Client: The target is the Gll3034 protein from Gloeobacter.

Target sequence: MLPVIDTARLQLRPLVLADEDELCALWSDPEVVRYTSETPLAREVVQEMTRRWVQYNQHSGHGAWAIAVRESGAFAGYCFLRFLQETPDTELGYGLGKPFWGRGYMSETVRAVLDYGLGMGLTRIVAAAMPENVASWRVMERCGMRYEGIKEYKASSGKCYMDKYYAIESSFAAIGQTQP

Starting minibinder: MRKVTPEERKKIRKLVRENAKELKEKGVSDEELDELIEKGLEVAKKNGFEEAMGRIMQFILDVLPDKEDLR

Modelled complex:
């Protein structure tokens, strides 16, 4: 089950069905989706994704968080840890609404989520970003992820990208151990 | 190998069955649905029931929403 994670300024809470409107607003903004879906997401798509993430959050400690500002309760964005097909690696993904950019919130979120994932026994967490999405891959670097080169990323749409890849490994994974 | 209970096997099959119509509308074949169940049962034996359910949910999430990327 996905936990609540508190940071200095943020609460990362599991997504709930009620977050659909906030996610719709987030993913309607062309600037927010520029380096992800590239075009705004339809409400029907957001509704289906929200429903599936809520179910997903019930299993294995993987899933998606809403990022809330603790003082105001404002919805700031999302972060996820998801299974990858055909590898034991976990993929990290994230995004913030434009009013919350430039405040260090993404780095604060990613540090907390990486600590959680490695702490629960994940061996290797990876993230990818388009090279032109400088803000995103700089967050990866600031949070201790190591650059692994340009690699092909195949999105769920089937579209292929040449992304900058970053990874962080547990000390157990670095010596070949996998937590039970 | 971990022991998978009859109840856990039923839940794995049920998760796939409940989503089968929608998955087939997206082009997943009956053979692919059977393979998803069998892979789920295999993961449950190797890594545990909760990981099997999570990986099936990831497959569903990859397929059912229209062609969107959440990076």
């Amino acid at each position: 089950m996905l936990p609540v994670i508190d940071t200095a300024r943020l609460q990362l809470r599991p997504l709930v069905l009620a977050d659909e409107d906030e996610l719709c607003a987030l993913w309607s903004d062309p600037e927010v989706v520029r380096y992800t879906s590239e075009t705004p997401l339809a409400r029907e798509v957001v509704q289906e994704m929200t429903r599936r993430w809520v179910q997903y959050n019930q299993h294995s400690g993987h899933g998606a968080w809403a990022i809330a500002v603790r003082e105001s309760g404002a919805f700031a964005g999302y972060c996820f840890l998801r299974f990858l097909q055909e590898t034991p690696d976990t993929e990290l993904g994230y995004g913030l609404g434009k009013p919350f950019w430039g405040r260090g919130y993404m780095s604060e979120t990613v540090r907390a989520v990486l600590d959680y994932g490695l702490g629960m026994g994940l061996t290797r967490i990876v993230a990818a970003a388009m090279p032109e999405n400088v803000a995103s891959w700089r967050v990866m670097e600031r949070c201790g992820m190591r650059y692994e080169g340009i690699k092909e990323y195949k999105a769920s749409s089937g579209k292929c990208y040449m992304d900058k890849y970053y990874a962080i490994e547990s000390s157990f994974a670095a010596i070949g151990q996998t937590q039970p | 190998m971990r022991k998978v209970t009859p109840e856990e096997r039923k839940k794995i099959r049920k998760l796939v069955r409940e989503n089968a119509k929608e998955l087939k509308e997206k082009g997943v074949s009956d053979e692919e649905l059977d393979e998803l169940i069998e892979k789920g049962l295999e993961v449950a034996k190797k890594n545990g029931f909760e990981e099997a359910m999570g990986r099936i949910m990831q497959f569903i999430l990859d397929v059912l929403p229209d062609k969107e990327d959440l990076r």

Consultant: All the structures and binding effects we discuss are computed predictions, not measurements made at the bench.

Client: The first step mutates the binder with E22→N in helix 1, plus E50→P and R55→L in helix 3. What happens?

Consultant: The result is a much poorer predicted binder, with no reliable placement on the target. Originally, E22 forms a salt bridge with target R52, E50 hydrogen-bonds to target H59, and R55 lies against target F83 while bonding to the L84 backbone. The replacements give up those polar interactions, and proline may disturb the helix, but their effects cannot be separated. The starting design remains the template, the best design so far and the basis for the next step.

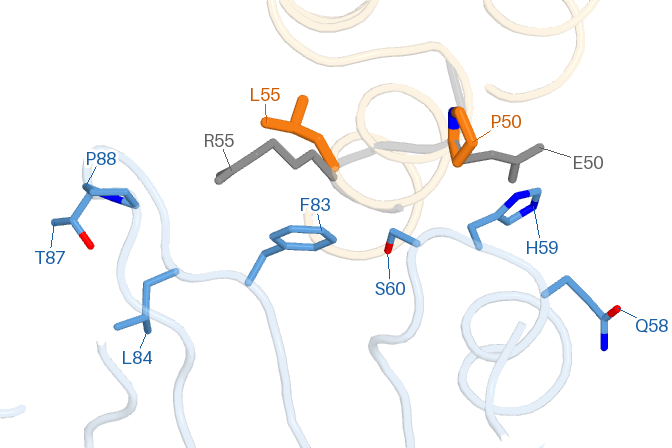
E50→P and R55→L are overlaid on the earlier pose near target H59, F83 and L84, with old side chains gray, new ones orange and target residues blue. In every panel, a dashed line is a polar contact in that particular model; the text goes by what most predictions agree on, which may be fewer bonds.

Client: What about R71→Q, at the tip of the binder's tail?

Consultant: That alone makes a far poorer predicted binder. R71 rests against target T36, Y153 and Y161, bonds through its backbone to Y78, and forms a salt bridge with D163. Shorter, neutral glutamine yields no convincing complex, suggesting that arginine's reach and charge anchor the tail.

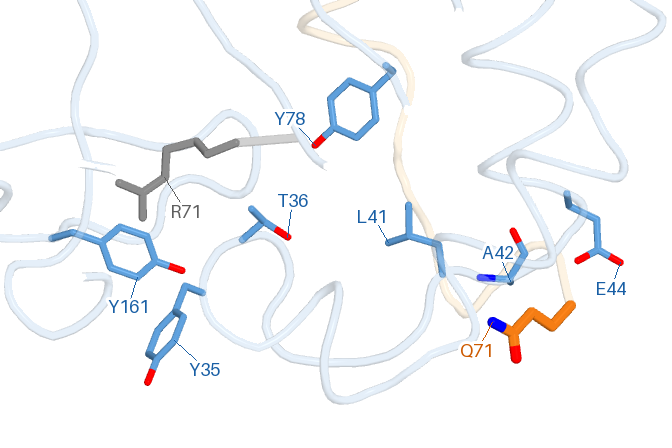
R71→Q is overlaid on the earlier pose near target T36, Y78 and Y161.

Client: And E51→I in helix 3, with P65→N and D69→R in the tail?

Consultant: This is a poorer predicted binder, so the template stays. I51 keeps contact with target F83, N65 trades target E48 and M49 for hydrogen bonds to R51 and Q55, and R69 leaves target S37 to pair with E91, close to the like-charged R82. The binder shifts, and its N19 and E22 lose their hold on target R52, which may outweigh the new contacts.

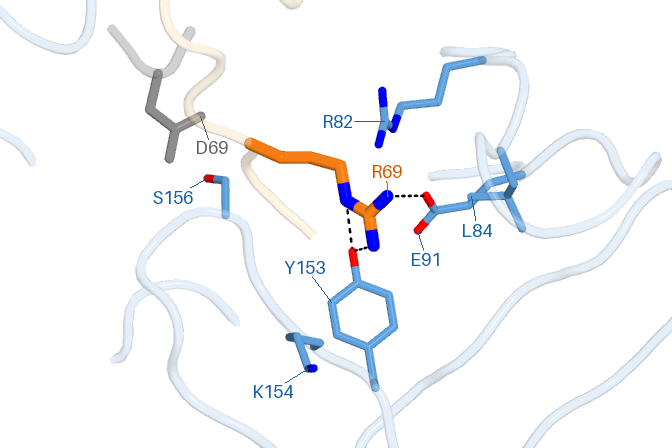
D69→R appears near target R82, E91 and Y153, with the old binder overlaid on the new pose.

Client: How does D69→A do by itself?

Consultant: It gives a better predicted binder and becomes the template. The backbone hydrogen bond with target S37 survives, while contact with target A155 goes. That bond needs no particular side chain, and shedding the charge may make it easier for the tail to leave water and settle here.

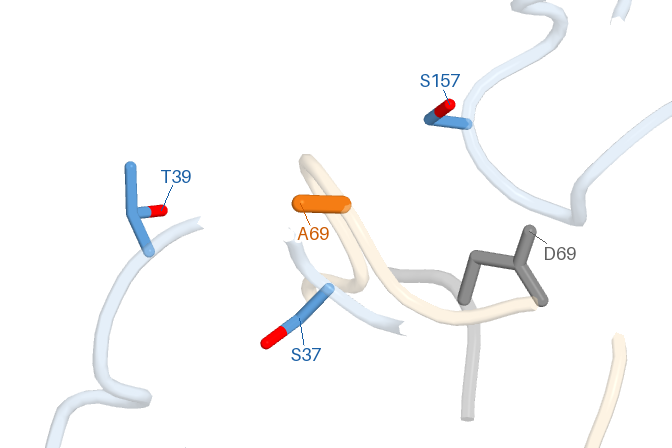
D69→A appears near target S37 and T39, with the old binder overlaid on the new pose.

Client: Next come E51→Y and D62→H, both in helix 3.

Consultant: Together they produce a much poorer predicted binder that has no dependable pose. In the template, E51 touches target F83, while D62 makes a salt bridge with target R82 and a hydrogen bond to Q85. Histidine cannot supply that negative charge, a plausible cause, although the bulky tyrosine may contribute.

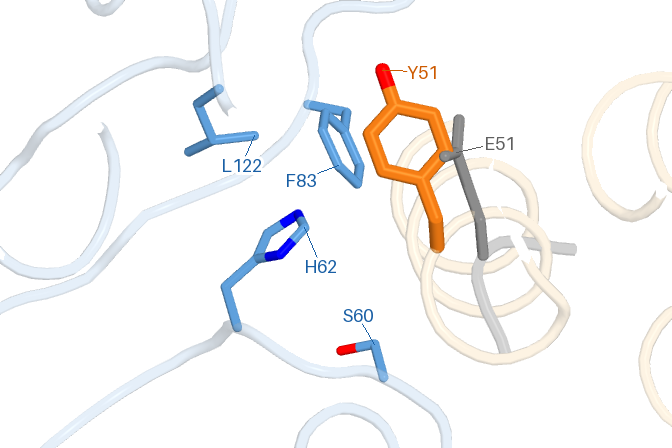
E51→Y is shown with target S60, H62 and F83.

Client: What follows from L61→V and L64→I in helix 3, with K67→E in the tail?

Consultant: A far poorer predicted binder, whose position on the target is uncertain. L61 normally nestles against target R52, W53 and Y56, whereas L64 and K67 only graze the surface. Valine may fall short of that patch, and both valine and isoleucine branch near the backbone, which suits a helix less well than leucine does.

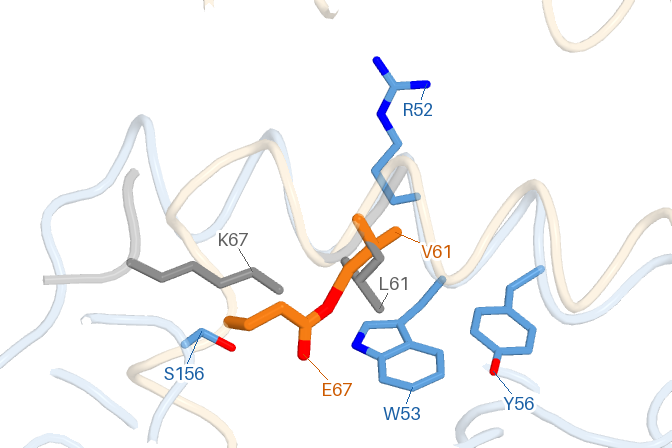
K67→E and L61→V are overlaid on the earlier pose near target R52, W53, Y56 and S156.

Client: Suppose helix 3 takes Q58→F and the tail takes A69→E.

Consultant: The design becomes a much poorer predicted binder, and no credible complex emerges. Binder Q58 fits among target Y56, R82 and F83 and hydrogen-bonds to Y56. Phenylalanine adds bulk and cannot make that bond, while glutamate returns a negative charge to position 69. Either could be responsible.

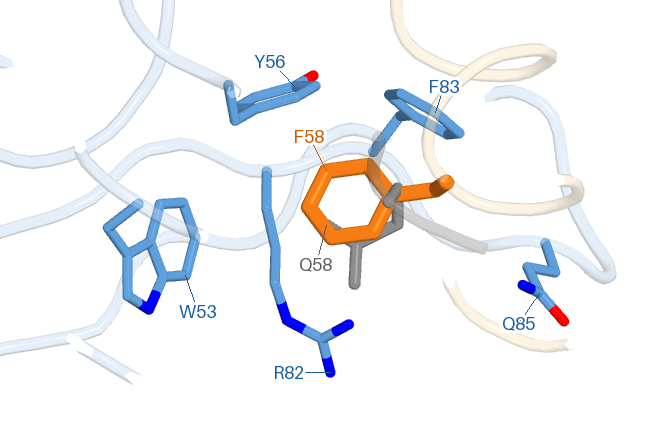
Q58→F is shown among target Y56, R82 and F83.

Client: What about L64→F, at the end of helix 3, together with A69→Y?

Consultant: This pair makes a better predicted binder, and both mutations enter the template. F64 lies against target E48 and R52, which leucine hardly reaches. Y69 replaces alanine's backbone bond with packing against target T36, S37 and L41. Elsewhere, binder E22 gains a salt bridge with target R51, though binder P65 loses its packing. The rings probably cover surface that the smaller residues leave open, but neither can be credited alone.

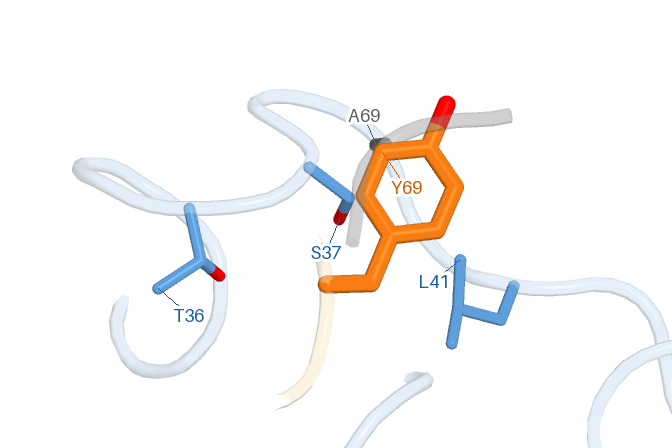
A69→Y appears beside target T36, S37 and L41, with the old binder overlaid on the new pose.

Client: The next step combines N19→D in helix 1 with P65→V and K67→N in the tail.

Consultant: It is a better predicted binder, so all three carry forward. D19 turns a hydrogen bond with target R52 into a salt bridge and also bonds to Q55. V65 exchanges a backbone bond to target S156 for nonpolar contact with M49. K67 sits near the positive target R82, whereas neutral N67 hydrogen-bonds with target Y153, K154 and S156. Improved charge matching and packing may both contribute.

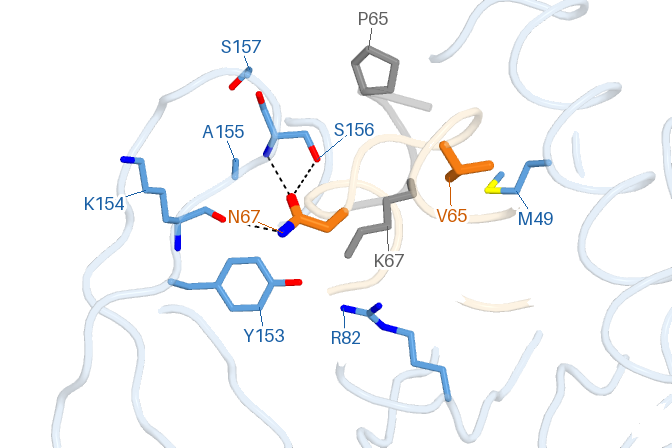
K67→N and P65→V are shown with target M49, R82, Y153 and S156.

Client: How do E50→D, V65→T and R71→G fare?

Consultant: They leave a far poorer predicted binder. Binder position 50 stays at the fringe, and T65 still meets target M49. Glycine, however, gives up arginine's salt bridge with target D163, its bond to the Y35 backbone and its contact with Y153 and Y161. Given the earlier R71→Q result, that loss is the likeliest cause.

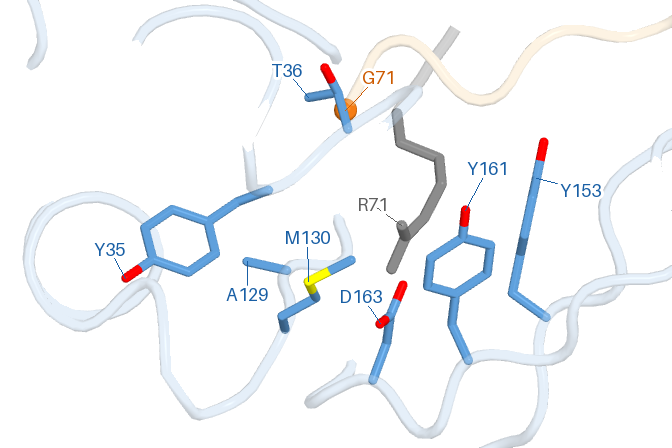
R71→G is shown with target Y35, Y153, Y161 and D163.

Client: And M57→W alone, in the middle of helix 3?

Consultant: Tryptophan makes this a much poorer predicted binder. It touches the same target residues as methionine, Q55, Y56 and H59, so the local contacts do not explain the drop. Binder L15 and D19 lose contact with target H59 and Q55 respectively, hinting that the rigid ring displaces helix 1.

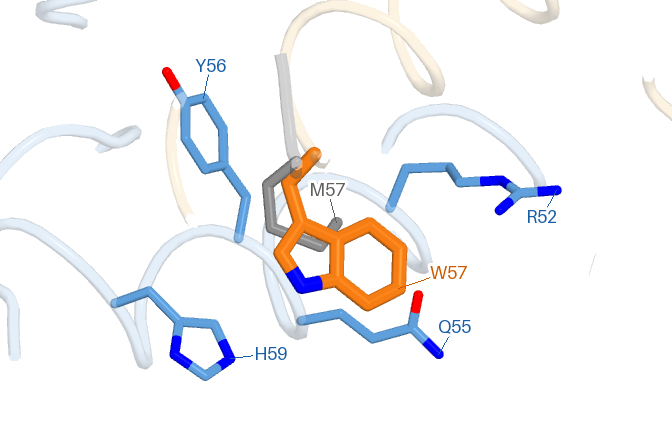
M57→W is shown against target Q55, Y56 and H59.

Client: One turn along the helix, what does L61→F do?

Consultant: It gives about as good a predicted binder, and the template keeps leucine. Both side chains sit against target R52, W53 and Y56, while binder V65 gains a contact with R52 and binder I60 loses one. The patch seems to accept a larger hydrophobic residue without rewarding it.

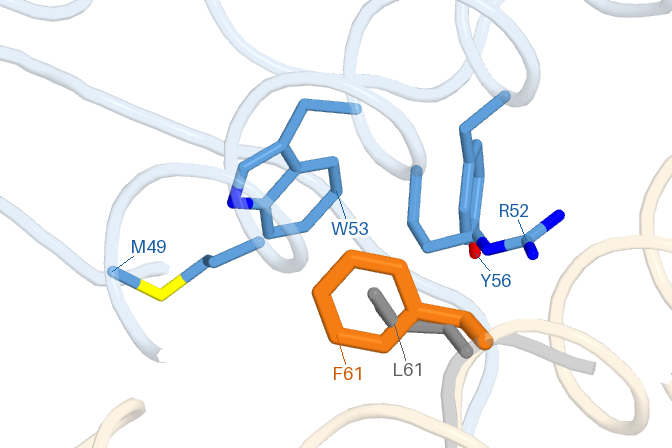
L61→F is shown against target R52, W53 and Y56.

Client: What about D66→N in the tail?

Consultant: As a predicted binder it is essentially unchanged, and D66 stays. Either residue only brushes target S156, so the charge here appears to matter little.

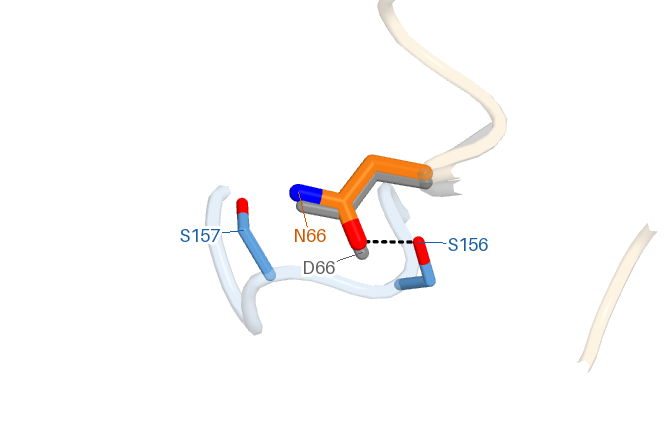
D66→N is shown near target S156 and S157.

Client: Now take E51→K, V65→M and L70→E together.

Consultant: That combination is a far poorer predicted binder, without a trustworthy pose. In the template, E51 meets target F83, V65 meets target M49, and L70 tucks against target W53, F80 and R82. Putting a carboxylate in that largely aromatic site is probably costly even with R82 nearby, though the other mutations may share the blame.

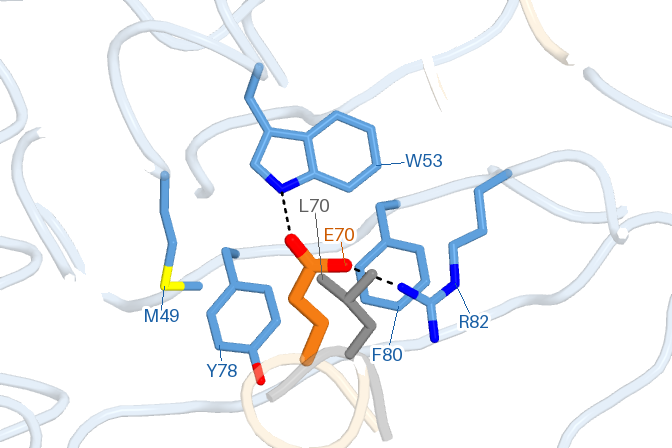
L70→E is shown among target W53, F80 and R82.

Client: What if the tail carries E68→Y and R71→E?

Consultant: A much poorer predicted binder results. Y68 gives up glutamate's hydrogen bonds to target S157 and Y161 and moves into arginine's former site, bonding to D163. E71 pairs with target R82 but lies near the negative E91. These new contacts apparently cannot replace the original arrangement, in which arginine complements target D163.

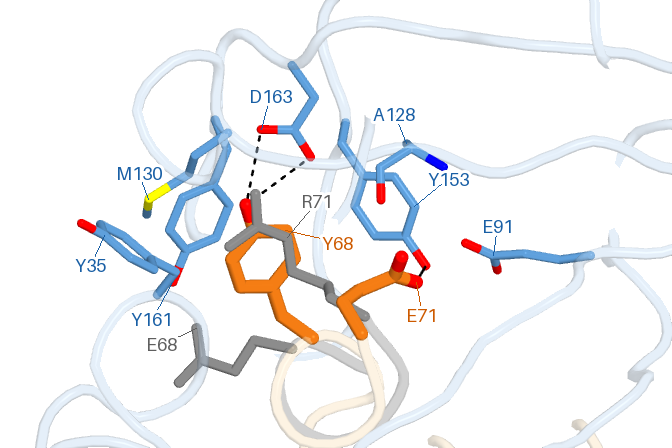
R71→E and E68→Y are shown with target E91, Y153, Y161 and D163.

Client: How about R55→Y, Q58→N and L70→A?

Consultant: This step yields a far poorer predicted binder. Y55 leaves target F83 and L84 for Q85. N58 bonds to target R82 but loses glutamine's bond to Y56. A70 still touches target F80, yet no longer reaches W53 or R82. With several sites disturbed at once, no single cause stands out.

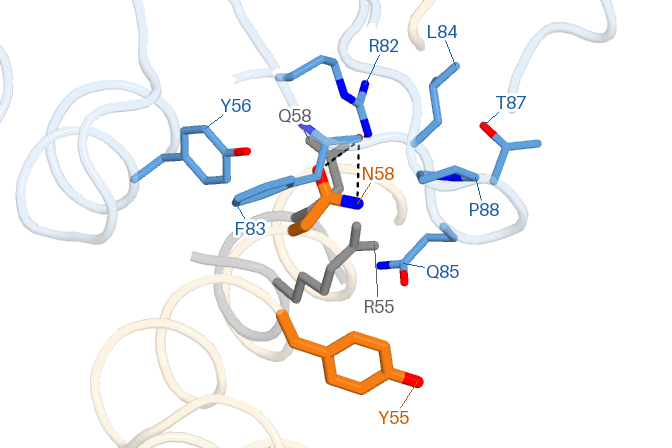
Q58→N and R55→Y are shown with target Y56, R82, F83 and Q85.

Client: And R55→W paired with E68→I?

Consultant: The pair is a much poorer predicted binder, leaving the template unchanged. W55 engages target Q85 in place of F83 and the L84 backbone. I68 lies against target T36, S37, Y153, A155 and Y161 but cannot make glutamate's hydrogen bonds. The added packing seemingly fails to repay the lost polar contacts.

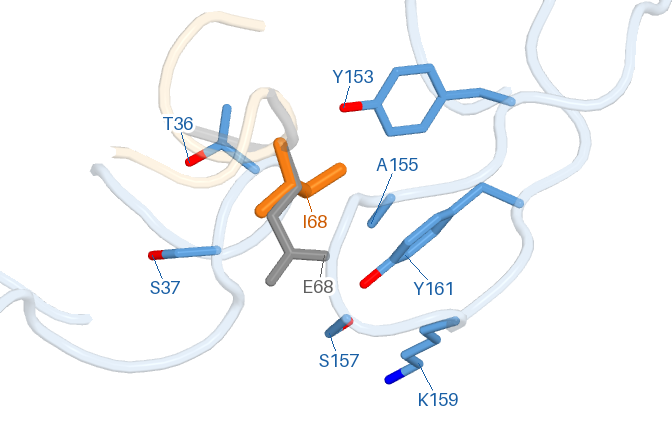
E68→I is shown with target T36, Y153, S157 and Y161.

Client: What comes of D19→N and E22→N in helix 1, with L61→K in helix 3?

Consultant: Those mutations make a far poorer predicted binder that cannot be placed reliably, so the template stands. Binder D19 forms a salt bridge with target R52, and binder E22 with both R51 and R52, pairings that neutral asparagine cannot reproduce. Lysine also brings a positive charge to the spot where leucine rests against target R52, W53 and Y56. Lost attraction and new repulsion may both play a part.

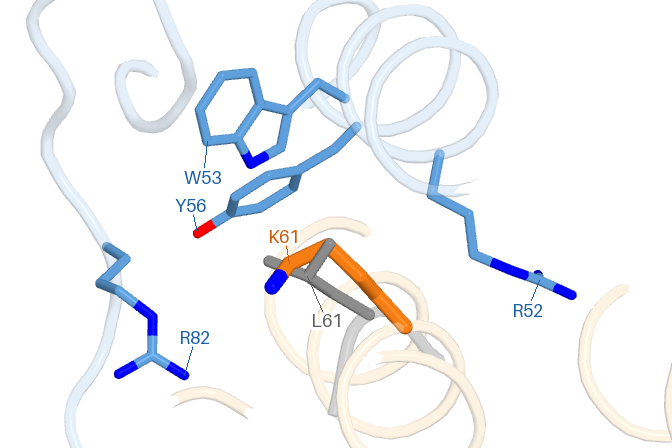
L61→K is shown with target R52, W53, Y56 and R82.

Client: Which design comes out best overall?

Consultant: The template carrying N19→D, L64→F, P65→V, K67→N and D69→Y, the last by way of alanine. It is a far better predicted binder than the starting design, and its interface is modelled with confidence.

Final sequence: MRKVTPEERKKIRKLVREDAKELKEKGVSDEELDELIEKGLEVAKKNGFEEAMGRIMQFILDVFVDNEYLR

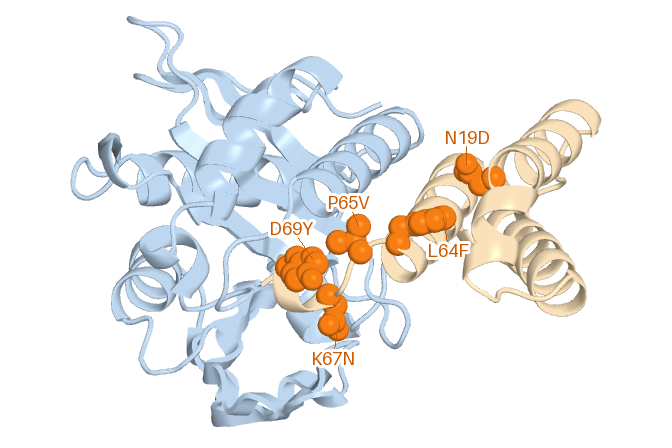
The whole final complex shows the target in pale blue and the binder in pale orange, with side chains that differ from the start as orange spheres.

Client: So what does this target want from a binder?

Consultant: The predictions favor an interface carried by helix 3 and the tail. The clearest evidence is for arginine at binder position 71, reaching target D163 beside Y153 and Y161, and for flexible methionine over tryptophan at 57. Position 61 suits leucine or phenylalanine against target W53 and Y56.

Support for the rest comes mostly from combined mutations. In helix 3, the predictions favor keeping R55, Q58 and D62 for polar contacts with target Y56 and the stretch from R82 to Q85. In helix 1, acidic residues at 19 and 22 complement target R51 and R52. Aromatic rings at binder positions 64 and 69, valine at 65 and leucine at 70 supply packing, while N67 and E68 hydrogen-bond to the target around S156.

The predictions argue against replacing the binder's R71 and, less directly, against charge at 69, small or charged residues at 61 and 70, and trading hydrogen-bonding side chains for bulk. Larger residues look most promising where the existing side chain makes little contact.